Side-chain chemistry of a minibinder against Anaerococcus RlmN

A site that mixes hydrophobic side chains with charged groups and exposed loop backbone poses a chemical problem: a binder must cover the nonpolar surface while replacing the hydrogen bonds that the polar groups make with water. The target here, the probable dual-specificity RNA methyltransferase RlmN from Anaerococcus, presents such a site to a 94-residue minibinder. Every structure and effect described is a prediction, and none rests on measured binding.

The target sequence is MKDKLNDKSIKELEEIFTKEGYQKFRAKQVYRQIHVNKVNDFKLMSDLSKDMREKLSEKYDFPKMKVEKEFVSELDSTKKYLFSLADGNIIEAVFMDYDKRKTICISSQVGCRMGCKFCASTKNGRERNLSAGELIEEVYALERLNGDINNIVIMGIGEPLDNYENIRKFIEIITDEKGRNLSHRSITLSTSGLSPMIRKLADSGLDVNLAVSLHYADDDKRRKFMPIANKYSIESLMEATDYYLDRTKRRVSFEYVVIDGVNNLDSDVSNLTSLLKGKNVHINLIPLNPIEEFSYDRPKSTALRDFRDKLLKKKLNATIRKSMGSDIDASCGQLRNNYAR

The starting binder is MRRRGYRVSLRLYSYESASFRRMRALILRIRRRGREYVVVGLEPFFYVREFLREMREVFEEIKGDLEELYRELEEEVRRIFERVFGRDSRYYRR

Each round mutates the working design, meaning the best binder so far.

Round 1 combines L10F, E43W and Y91T. Binder L10, in strand 2, pairs its backbone with target F294 and rests against it, while loop residues E43 and Y91 have no lasting contacts. Predicted affinity is lower, and the mutations are dropped. No reliable bound arrangement emerges, so crowding of F294 by the larger ring is only a conjecture.

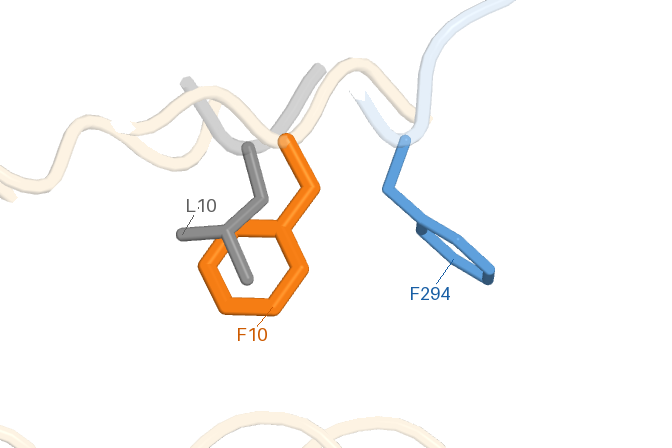
L10F beside target F294, with the old side chain gray, the new one orange and target residues blue. In every panel, a dashed line is a polar contact in that particular model; a bond that most other predictions lack is treated as absent in the text.

Round 2 makes M1L, R11K and R29K. Binder M1 grazes target Y296, R11 forms a salt bridge with target E293, and R29 hydrogen-bonds to the backbone of target D260. The set is predicted to impair binding. The binder cannot be placed with confidence; lysine keeps the charge but may fail to reproduce arginine's hydrogen bonds.

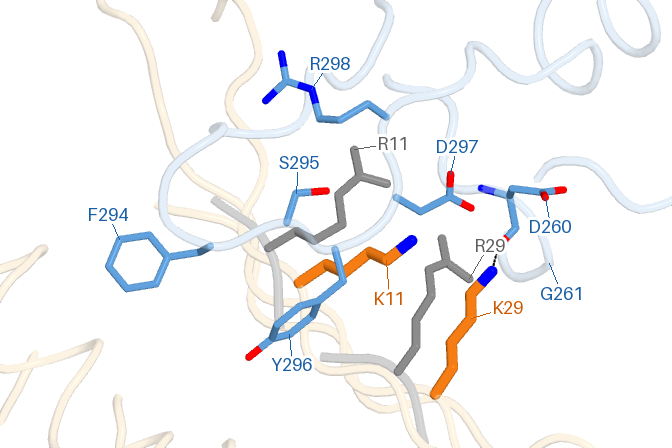
R11K and R29K with target D260, G261 and F294 through R298.

Round 3 pairs S14L with F85Y. In strand 2, binder S14 shares a backbone hydrogen bond with target N289 and lies against I291; binder F85, in helix 2, has no steady partner. The result is a poorer predicted binder, so the starting sequence stays. Leucine may be too bulky here, but there is again no dependable model to inspect.

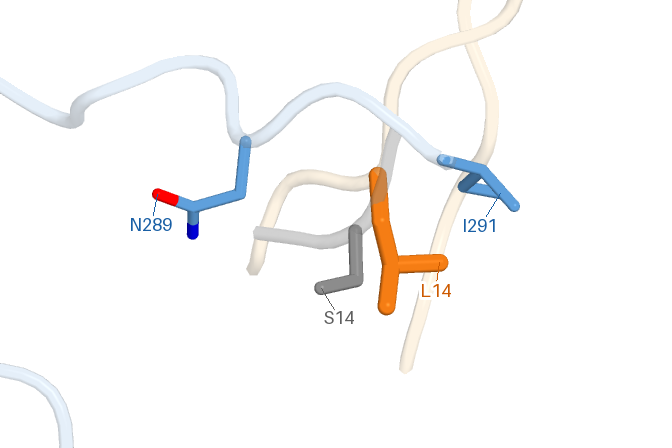
S14L with target N289 and I291.

Round 4 introduces E54Q in helix 1, where the glutamate only brushes target K224. The mutation is predicted to improve binding and enters the working design. Q54 hydrogen-bonds to the K224 backbone, plausibly because an amide can donate to a carbonyl whereas a carboxylate cannot. The binder also shifts, its R22 reaching target S323 and its R90 target I157, while salt bridges to target D297 and D329 disappear. The benefit may therefore not be wholly local.

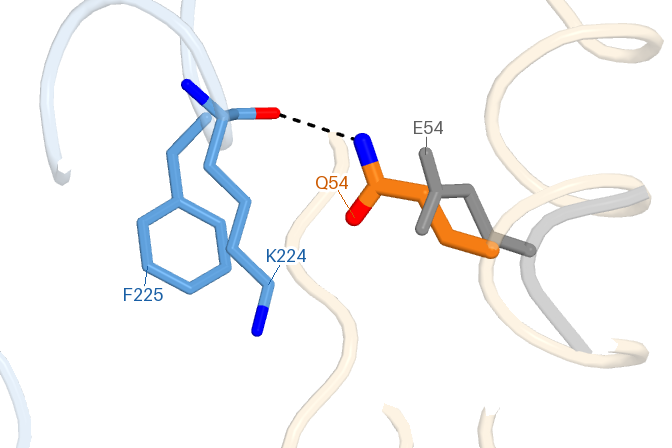
E54Q with target K224 and F225.

Round 5 tries F45Y at a binder loop residue lying against target S192, S213, M226 and A229. Predicted affinity is essentially unchanged, and phenylalanine stays. Tyrosine keeps S192 and M226 and trades the others for P227, suggesting that this patch accepts either aromatic ring.

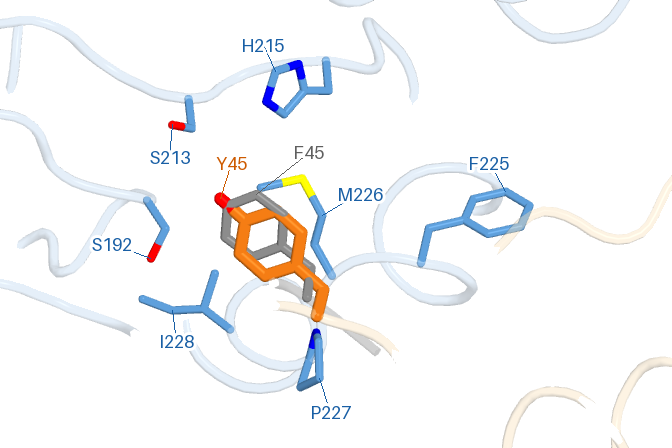
F45Y among target S192, S213, H215, M226 and P227.

Round 6 joins E16Q and V84I. Binder E16, in strand 2, hydrogen-bonds to target S323 and the M324 backbone, while V84, in helix 2, skims target M114. The pair leaves predicted binding about the same and is not kept. Q16 retains the M324 bond and bonds through its backbone to target R321, and I84 remains peripheral, so the exchanges may simply balance.

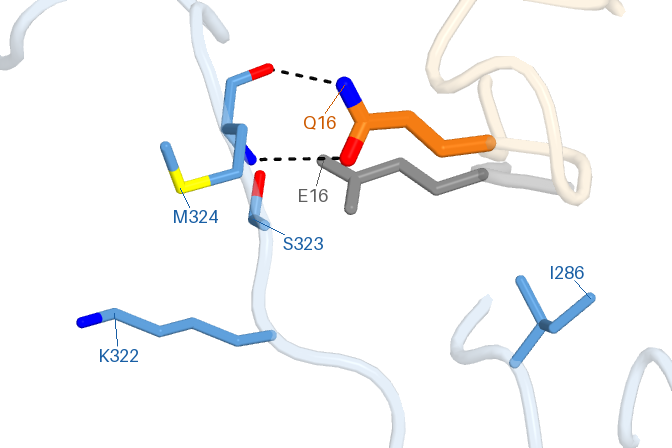
E16Q with target I286, K322, S323 and M324.

Round 7 makes Y13N and E36N. Binder Y13, in strand 2, covers target L288, N289 and P290; E36, in binder strand 4, lacks stable contacts. These mutations are predicted to destabilize the complex. N13 reaches only L288, and the binder shifts. The likely cost is the ring's broad contact with this loop, although the two mutations are not separated.

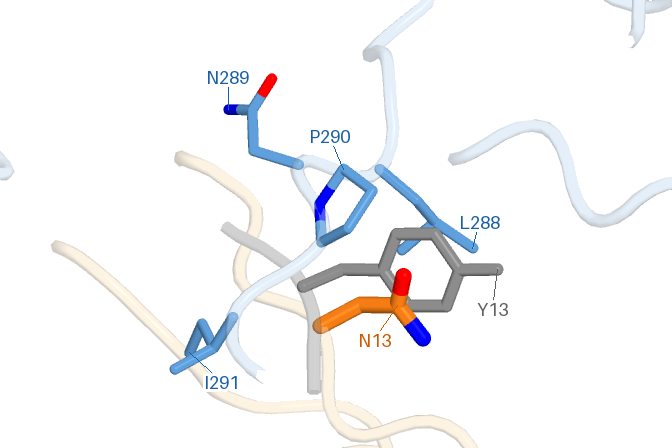
Y13N against target L288 through I291.

Round 8 combines F20G in strand 3 with E76A in helix 2, whose original side chains touch target M96 and F294, respectively. Predicted affinity falls. The binder moves, G20 only grazes target M155, S331 and C332, and A76 loses contact. Both truncations remove packing, and glycine may also loosen the strand.

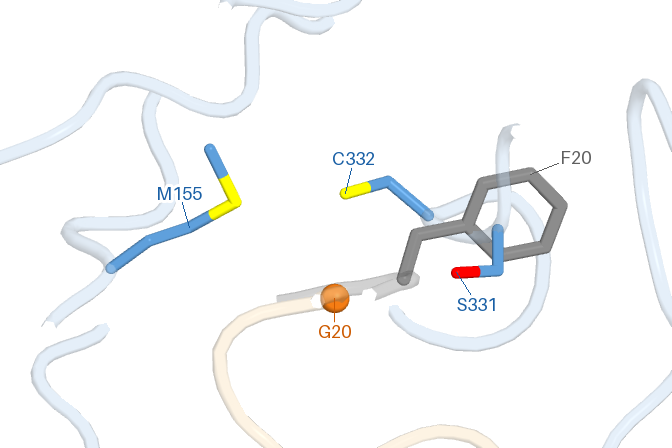
F20G near target M155, S331 and C332, with the old binder laid onto the new pose.

Round 9 brings R24Y and E50H. Binder R24, in strand 3, lightly touches target M114, I291 and D329, and E50, in helix 1, rests on target P227. Together they are predicted to boost binding, and both are carried forward. Y24 settles against I291, while H50 spans target P227 and I228. Replacing charges with rings probably suits these nonpolar partners, though neither mutation can be credited alone.

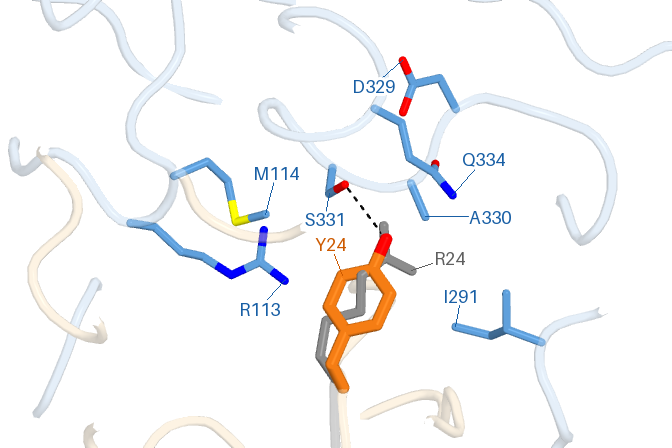
R24Y among target M114, I291, D329 and Q334.

Round 10 makes R11E, Y13Q and F45T. Binder R11 now touches target S295, Y13 covers target L288 through P290, and F45 meets target S213, H215, M226 and A229. Predicted affinity is far lower. E11 gains a salt bridge with target R298 but approaches the like charge of E293, Q13 keeps the tyrosine's partners, and T45 scarcely reaches the target. Since tyrosine is tolerated at position 45, losing the ring there is a plausible cause, though not an isolated one.

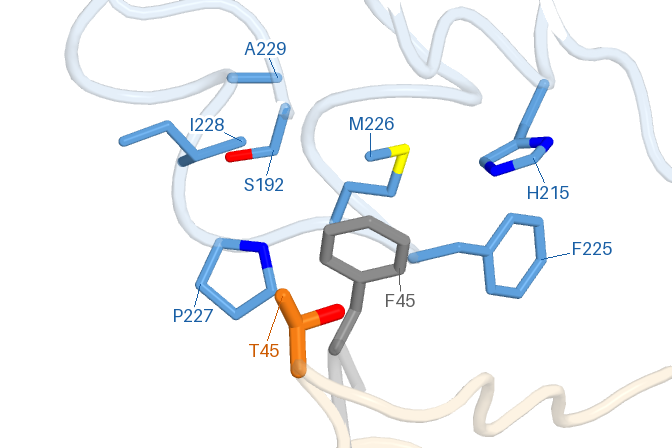
F45T with target S192, H215 and F225 through A229.

Round 11 combines L12N, E16Q and R90D. Binder L12, in strand 2, touches target I291 and F294; E16 engages target R321, S323 and M324; and loop residue R90 contacts target C112 and I157 and forms a salt bridge with E127. The trio is predicted to stabilize the complex and joins the working design. N12 preserves a backbone bond to I291, Q16 adds a hydrogen bond to target D329, and D90 disengages. Elsewhere, binder R22 pairs backbones with D329, and Y24 bonds to target Q334. An amide should suit the acidic D329 better than glutamate, but E16Q brings no gain in round 6, so any benefit may depend on context.

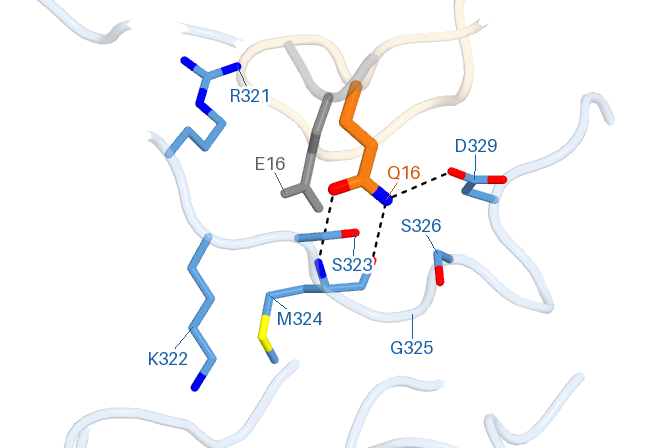
E16Q with target R321 through S326 and D329.

Round 12 tests V39I and Y92R. Binder V39, in strand 4, just reaches target F225, and loop residue Y92 has no persistent contact. The pair is predicted to diminish binding. Contacts at both positions are unchanged and do not explain this, although binder R22 loses hydrogen bonds to target S326 and D329.

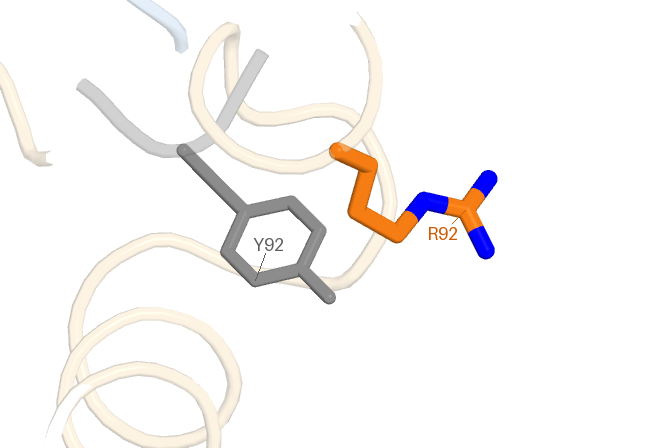
Y92R, with the old binder laid onto the new pose and no target residue near enough to draw.

Round 13 applies the reversion N12L, where the asparagine lies against target I291 and shares its backbone bond. This yields a poorer predicted binder, so N12 stays. Leucine makes the same contacts, while binder L42 loses target I259 and binder V84 gains a bond to target Q334. The comparison isolates a preference for asparagine without revealing its cause.

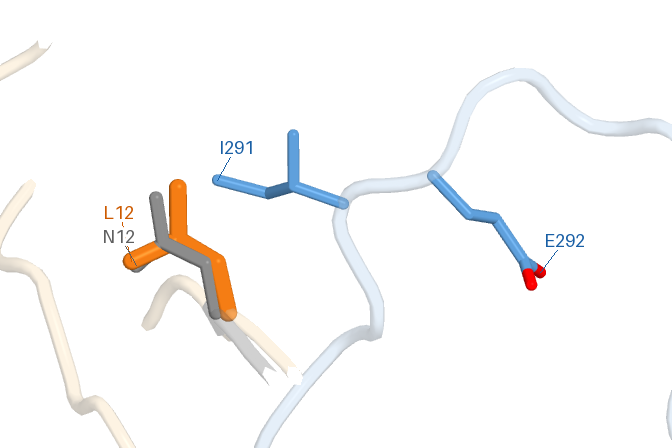
N12L beside target I291 and E292.

Round 14 places V40M in strand 4, where valine nestles among target F225, I259 and V262. The mutation is predicted to impair binding severely. Methionine keeps these partners and adds target Y216, but binder F46 and Q54 lose their packing against target P227 and K224. The longer side chain probably pushes the neighboring surfaces apart.

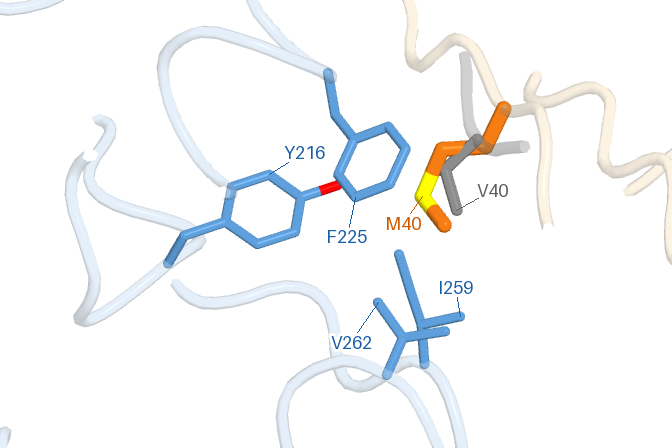
V40M among target Y216, F225, I259 and V262.

The best design is that of round 11, a far better predicted binder than the start, with a confidently modelled interface. It carries L12N, E16Q, R24Y, E50H, E54Q and R90D.

Its sequence is MRRRGYRVSLRNYSYQSASFRRMYALILRIRRRGREYVVVGLEPFFYVRHFLRQMREVFEEIKGDLEELYRELEEEVRRIFERVFGRDSDYYRR

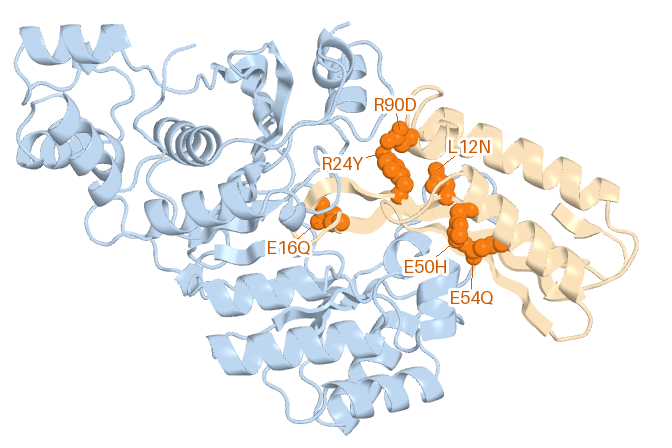
The whole final complex, with the target pale blue, the binder pale orange and side chains that differ from the start as orange spheres.

The predictions favor a binder whose strand 2 pairs with the backbone of target N289 and I291, with asparagine at position 12 and tyrosine at 13. Against the largely nonpolar surface around target F225 through P227, I259 and V262, they favor a compact valine at binder position 40 and an aromatic ring at 45, with glutamine at 54 bonding to the target K224 backbone. Binder Q16, R22 and Y24 engage the region of target D329 and Q334, while F20 and H50 add ring contacts, although support for these comes from modelled contacts and combined mutations. The predictions argue most directly against methionine at 40 and leucine at 12, and more tentatively against removing the rings at 13, 20 and 45, adding bulk at 10 or 14, or replacing the arginines at 11 and 29.